The surface covered by the binder, on translation initiation factor IF-3 from Mycoplasma, consisted of one face of a helix and the loops beside it, where hydrophobic side chains lay among charged and polar ones. The binder was a 67-residue miniprotein of three helices.

Target sequence: MLNEDIQGDSFRLVEGEGASRVVSREEMFSIAKQRQLDLLLVNNKTNPPVVKLLNFSEFQREQSKQAYQSSKKEKGKVSIKQKSITLKLKIDEHDLQWKVKKTKEWLGSGEKVQLIIRTPYEISETKAIIANNLFKRFSELVKEEGRSLEPLKSISPSQYTCVFHPHSDIKK

Starting design: SERMRRIRRLNRIGAAAVDELLDEEDPGAGRRLERLIKEVIRELADAQGVSYNEAKRRFYERLAAAQ

Modelled complex:
């Protein structure tokens, strides 16, 4: 909400990093006009609402820069970042194909993928065999993009897990 | 042959029991299904003339190949 779109009769006007003060709508607009600045509604859940006095063009430019830096920072740290994918022990073929596709995309982008295989209640010999068969099948399907460096292991009474590493992360 | 028909029947019974086990949320029913699967594998071992462990290996390999 900018300038004339801001509604109300009294506002807490914030000027840069300095102190704020409560002003009337008329005072707020007069100050903005005098300083050739814009009014940005920052918080409408307080009473009075909080309005910031700023140059909107610079604000937009800074917001775009911060969004880009946050995105780049996350991408720059994604070599440590781990994606996760969960399979049911009784997996639907359509769902498996979709999850394999996602895993390939993530490994191809250089991201690690945690595989989680869930069981309905407790781990048993039969379920361990089926989980390992599913793990082997999943590994074969994604082998061009990455592999697990460790066997599937139980982390709880109802889950098996391992981490697939992209080939770009593995020493040649 | 009668032996081959028995083996096919046992594999179908075992596969259905495993399929049911993978959806079973009741621990008691789950343990009963586990016992049934072990009994099927014992009968497969007998029909195939192999050890229990070899019949178990063949049974689960067959299940994996059916995917």

All structures and binding effects were computed rather than measured, and may be mistaken. In the starting model, binder helix 1 lay against target L89, K90, T126, K127 and I130. Helix 2 met the stretch from target Y121 to T126, and helix 3 followed the target helix from E125 to R137. Each mutant was made from, and compared with, the best design so far, termed the reference.

## Mutant N11L

The sequence containing N11L was predicted to bind the target about as tightly as the starting design, which remained the reference. Neither asparagine nor leucine at this helix 1 position made a persistent contact with the target.

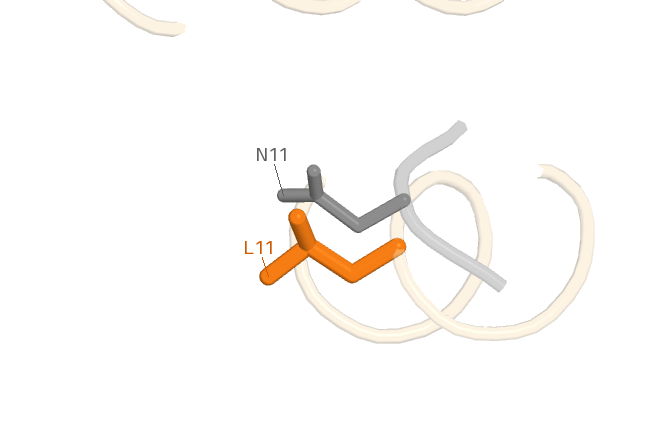
N11L, with no target residue near enough to draw; close-ups show the old side chain in gray, the new one in orange and target residues in blue. The close-ups each come from a single predicted structure, whose polar contacts are dashed; only those that persist from model to model count as bonds in the text.

## Mutant L22D

The L22D variant was dropped, with far worse predicted binding. In helix 1, L22 had rested against target L89, K90 and I130, whereas the mutant could not be placed reliably on the target. Burying a carboxylate in this largely hydrophobic site was probably costly.

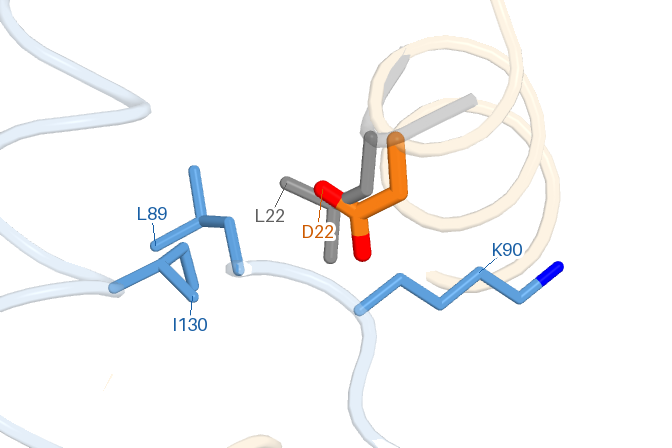
L22D superimposed on the reference pose, with target L89, K90 and I130.

## Mutant E24D/I37Y

Carrying E24D and I37Y, the binder was expected to bind far less readily. E24, in the loop after helix 1, had grazed target P120 and Y121, and I37 in helix 2 had just reached target T126. No dependable binding mode emerged, and these marginal contacts did not reveal which mutation was responsible.

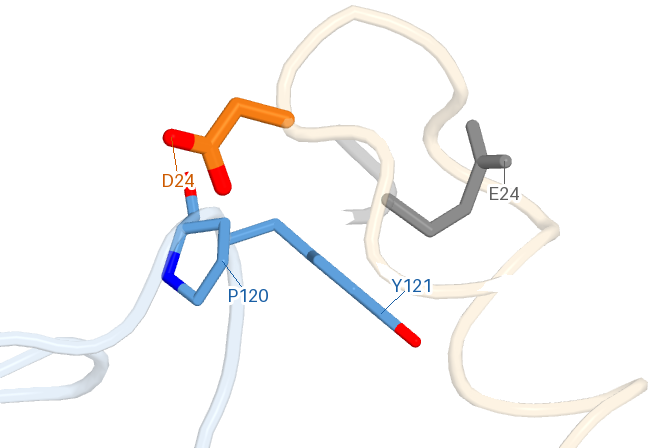
E24D overlaid on the reference pose, beside target P120 and Y121.

## Mutant L22A

The sequence containing L22A was modelled as binding more loosely. Alanine still met target L89 and K90 but no longer reached I130. Binder D23 also lost its salt bridge to target K90, and binder Y60 its hydrogen bond and packing with target T126, although binder D19 and E34 gained packing against K90 and T126, respectively. Together with L22D, this suggested that the site needed a nonpolar side chain long enough to span the target's loop and helix.

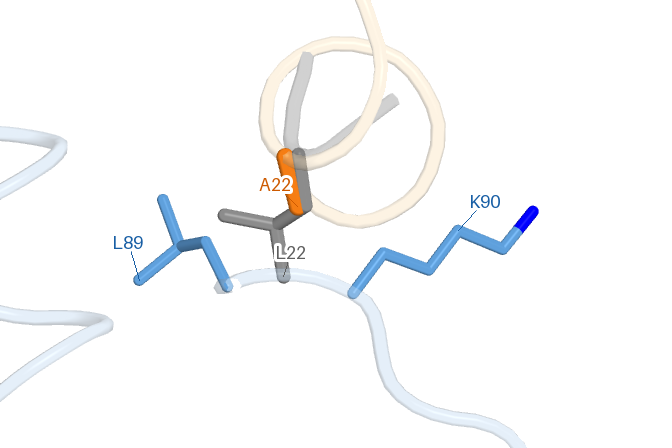
L22A with target L89 and K90, the earlier binder superimposed on the new pose.

## Mutant E24A/L63P

The E24A/L63P variant bound worse in the prediction and was set aside. Alanine kept the glancing contact with target P120 and Y121. In helix 3, proline lost the light contact of L63 with target I130, and binder V18 also ceased to pack there. Proline lacks the amide hydrogen used in helical hydrogen bonding and may have distorted helix 3, although its effect was not isolated.

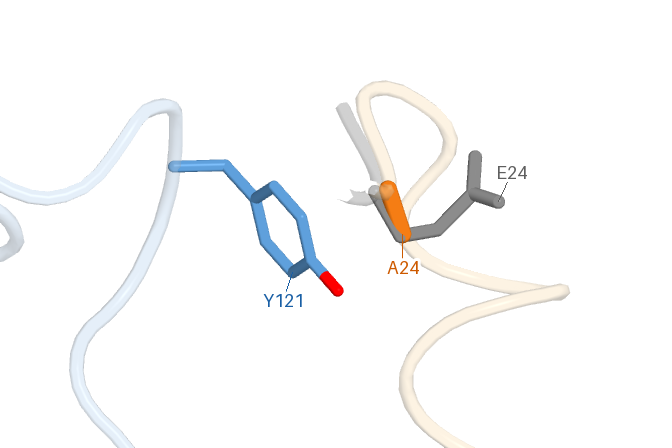
E24A beside target Y121.

## Mutant G30M/I37E

With G30M and I37E, the binder was predicted to engage the target far less readily. Both positions lay in helix 2, where G30 had skimmed target Y121 and I37 target T126. The mutant had no reliable placement. Either the bulk of methionine or the replacement of a hydrophobic residue by a charged one could have been responsible.

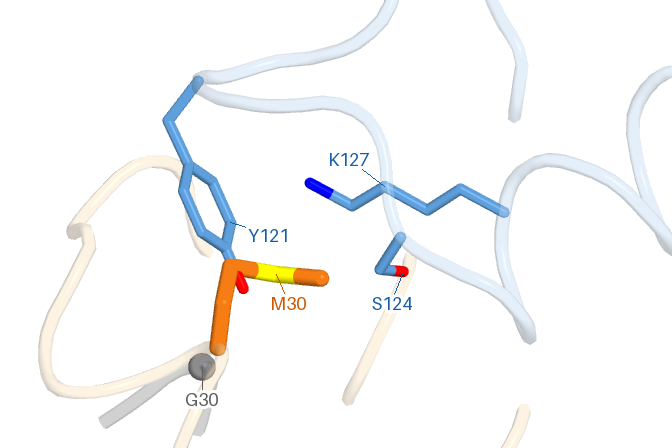
G30M placed on the reference pose, with target Y121, S124 and K127.

## Mutant A29K/E54R

The sequence containing A29K and E54R was predicted to bind more tightly and became the reference. Neither position 29 in helix 2 nor position 54 in helix 3 held a steady target contact before or after, so contacts did not explain the gain. The pair made the binder's net charge more positive, which may have altered its internal or long-range electrostatics.

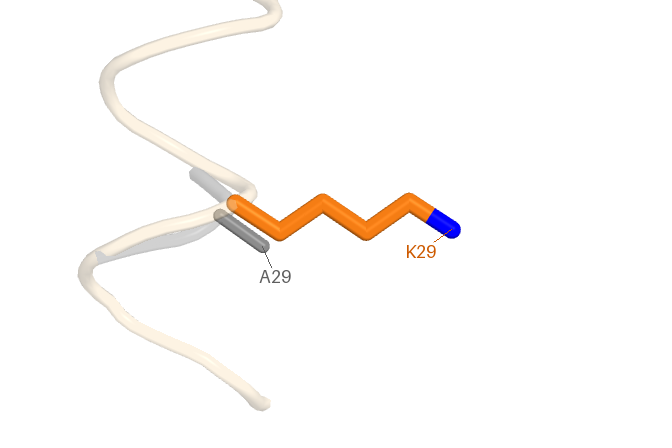
A29K, with no target residue close enough to be shown.

## Mutant E24D

The E24D variant was discarded, its computed binding being worse than that of the new reference. Aspartate preserved the charge and the faint contact with target P120 and Y121. Binder E25 gained a backbone hydrogen bond to Y121, but binder A64 lost the packing against target N133 that it had in the reference. The shorter side chain may have shifted the loop and the seating of the binder.

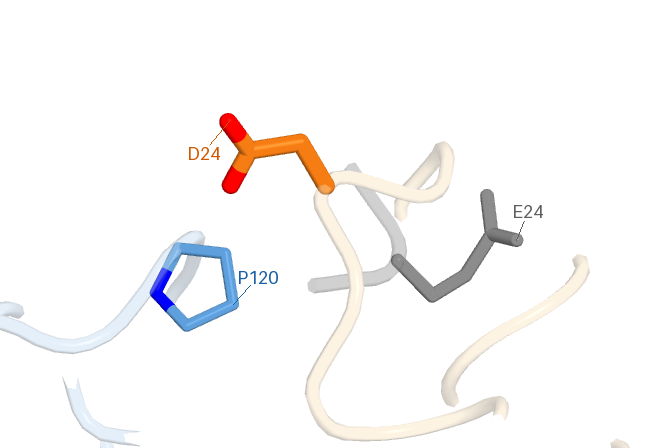
E24D beside target P120.

## Mutant Y60R

Bearing Y60R, the binder was expected to bind much less readily. Y60 in helix 3 had lain across target T126, I129 and I130. Arginine kept only I129 of these and formed a salt bridge with target E125. Elsewhere, binder V18 gained contact with target T126, while binder A64 left target N133. The new charge pair apparently could not replace an aromatic ring covering the hydrophobic face of the target helix.

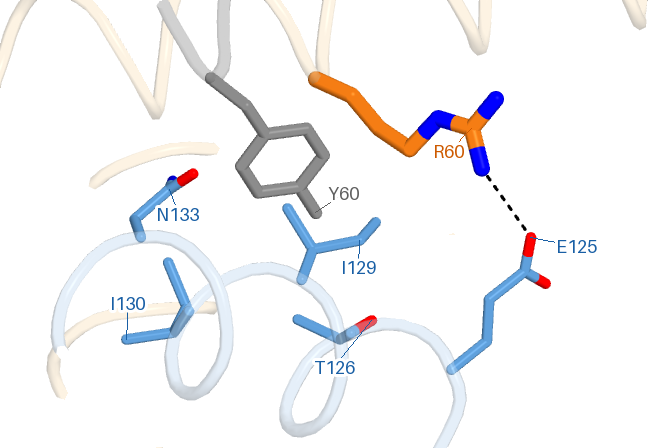
Y60R among target E125, T126, I129, I130 and N133.

## Mutant V18F/I37Y

The sequence containing V18F and I37Y was computed to bind far more loosely. V18 in helix 1 had packed against target I130, with binder I37 at the edge of target T126, and the mutant yielded no trustworthy complex. The larger rings may have crowded the interface. I37Y had now appeared in two severe losses, which cast suspicion on it without clearing V18F.

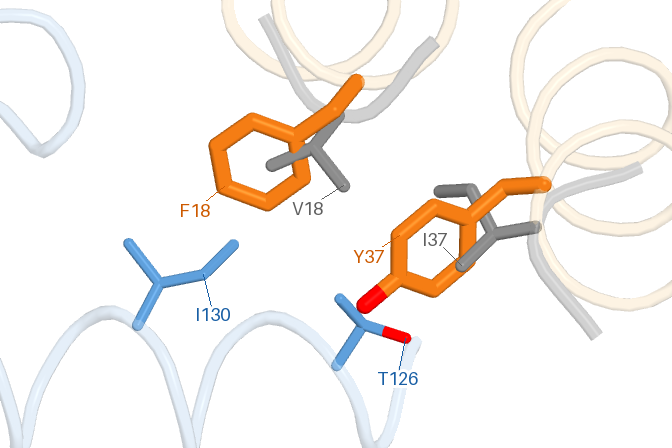
V18F and I37Y with target T126 and I130.

## Mutant K56Y

The K56Y variant was rejected, with much worse predicted binding. K56 in helix 3 had formed a salt bridge with target E125. Tyrosine instead hydrogen-bonded to E125 and packed against it and target I129, while binder A64 lost contact with target N133. Charge complementarity seemed to matter more here than added packing.

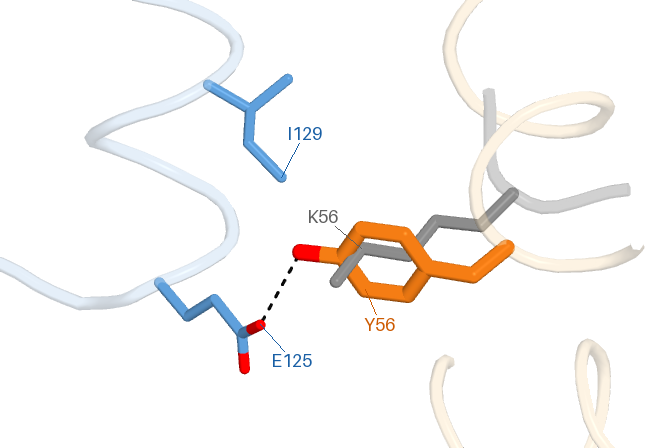
K56Y with target E125 and I129.

## Mutant P27Q/A47V

With P27Q and A47V, both in helix 2, the binder was modelled as binding less readily. Glutamine rested against target Y121 as proline had, and position 47 made no lasting target contact in either form. The contacts thus left the loss unexplained, although the rigidity of proline may have helped to shape the start of the helix.

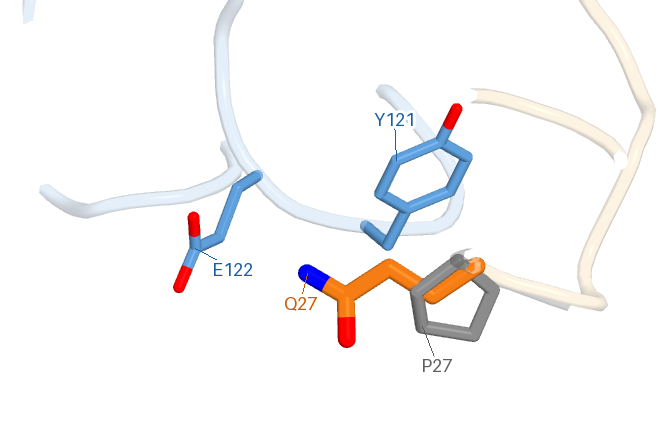
P27Q beside target Y121 and E122.

## Mutant L21H/I37S

The sequence containing L21H and I37S was predicted to bind much more loosely. L21 in helix 1 had packed against target T126 and K127, whereas histidine only brushed these and S124. Serine lost the slight contact of I37 with T126. Binder E34 gave up its hydrogen bond to target S124 and approached the like charge of target E125, which gained a salt bridge with binder K38. Removing both hydrophobic side chains probably disturbed the fit of helix 2.

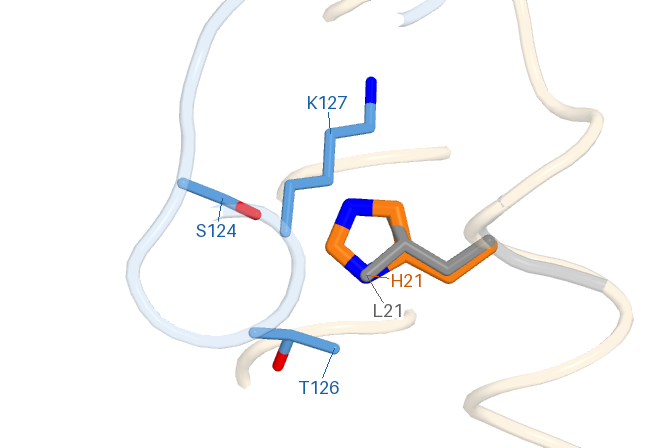
L21H with target S124, T126 and K127, the earlier binder overlaid on the new pose.

## Mutant Y60M/L63M

The Y60M/L63M variant was dropped, as its expected binding was far worse. M60 retained target T126 and I129 but not I130, which M63, like leucine, touched only lightly. Binder V18 also lost its packing on I130. As with Y60R, uncovering I130 was a plausible cause, though L63M may have contributed.

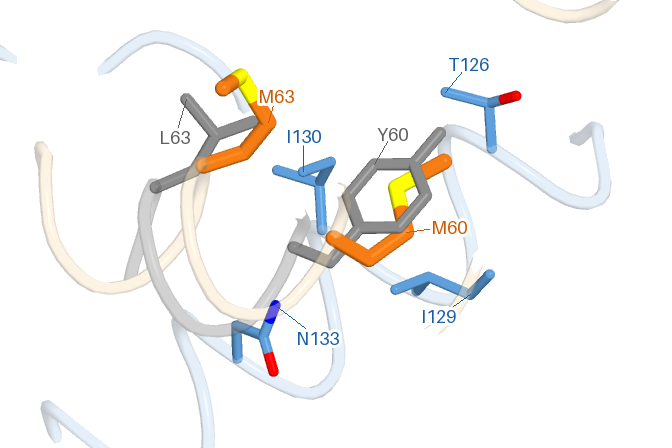
Y60M and L63M with target T126, I129, I130 and N133.

## Mutant N11L/G14L

Carrying N11L and G14L, the binder was predicted to bind more readily, and both mutations joined A29K and E54R in the reference. Neither helix 1 position contacted the target consistently before or after, so the benefit appeared indirect. N11L alone had been neutral in the starting design, which pointed to G14L or to the combination. Leucine favors helices far more than glycine does and may have stabilized helix 1.

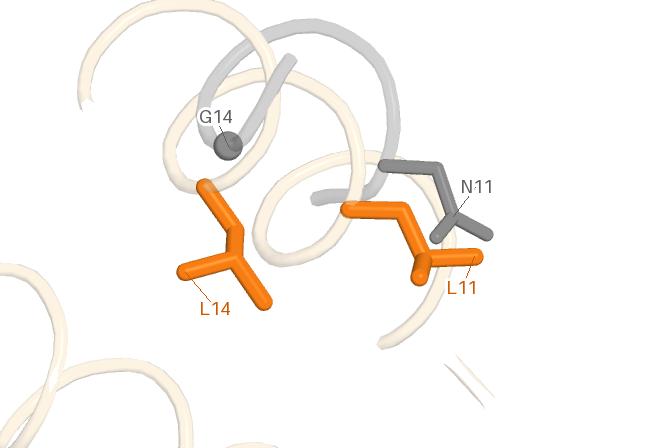
N11L and G14L, with no target residue within drawing distance.

## Mutant G30N

The sequence containing G30N was computed to bind more tightly and became the reference. Where glycine had only skimmed target Y121, asparagine packed against it and hydrogen-bonded to target K127. Binder E25 also gained a hydrogen bond to the Y121 backbone. Position 30 evidently had room for a modest polar side chain, so the G30M/I37E loss may have reflected methionine in particular, I37E, or both.

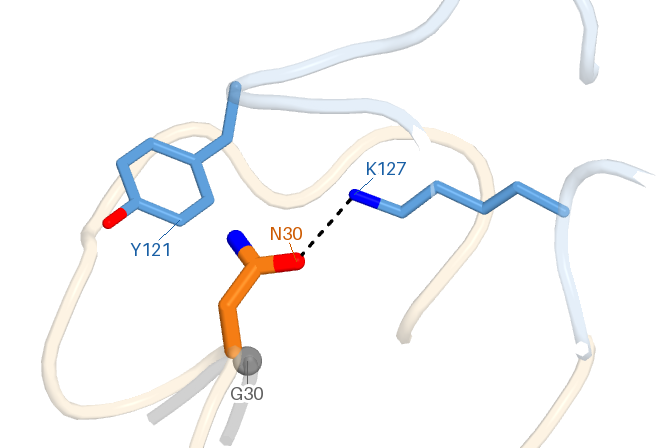
G30N with target Y121 and K127.

## The resulting design

The best design overall combined N11L, G14L, A29K, G30N and E54R. It was predicted to bind far better than the starting design, through a confidently modelled interface.

Final sequence: SERMRRIRRLLRILAAAVDELLDEEDPGKNRRLERLIKEVIRELADAQGVSYNRAKRRFYERLAAAQ

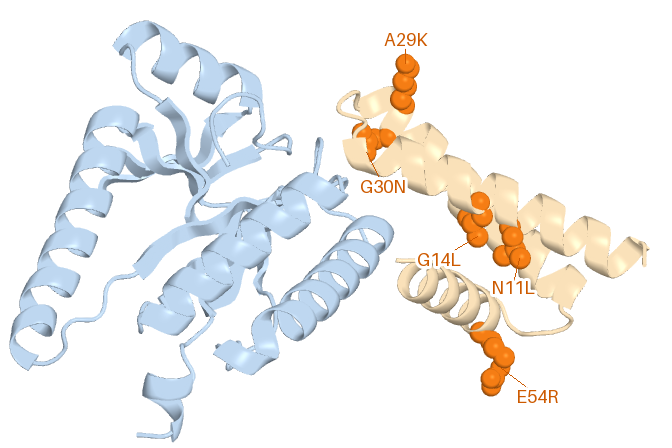
The final complex, with the target in pale blue, the binder in pale orange and side chains that differ from the start as orange spheres.

The predictions favored a binder that covered target I130 and its neighbors with fitted nonpolar side chains: leucine at 22, the tyrosine ring at 60 and, on the evidence of double mutants, valine at 18 and leucine at 21. Around this center they favored a positive charge at 56 facing target E125, and asparagine at 30 reaching target Y121 and K127. The final model also retained the salt bridges from binder D19 and D23 to target K90, and the hydrogen bonds from binder E34 to target S124 and T126. Away from the contacts, N11L/G14L and A29K/E54R were favored as pairs.

The predictions disfavored shrinking or charging L22, replacing Y60 with a flexible chain, exchanging K56 for tyrosine and shortening E24. Every mutant that replaced I37 or P27, or put proline in helix 3, also fared worse, although each carried a second mutation.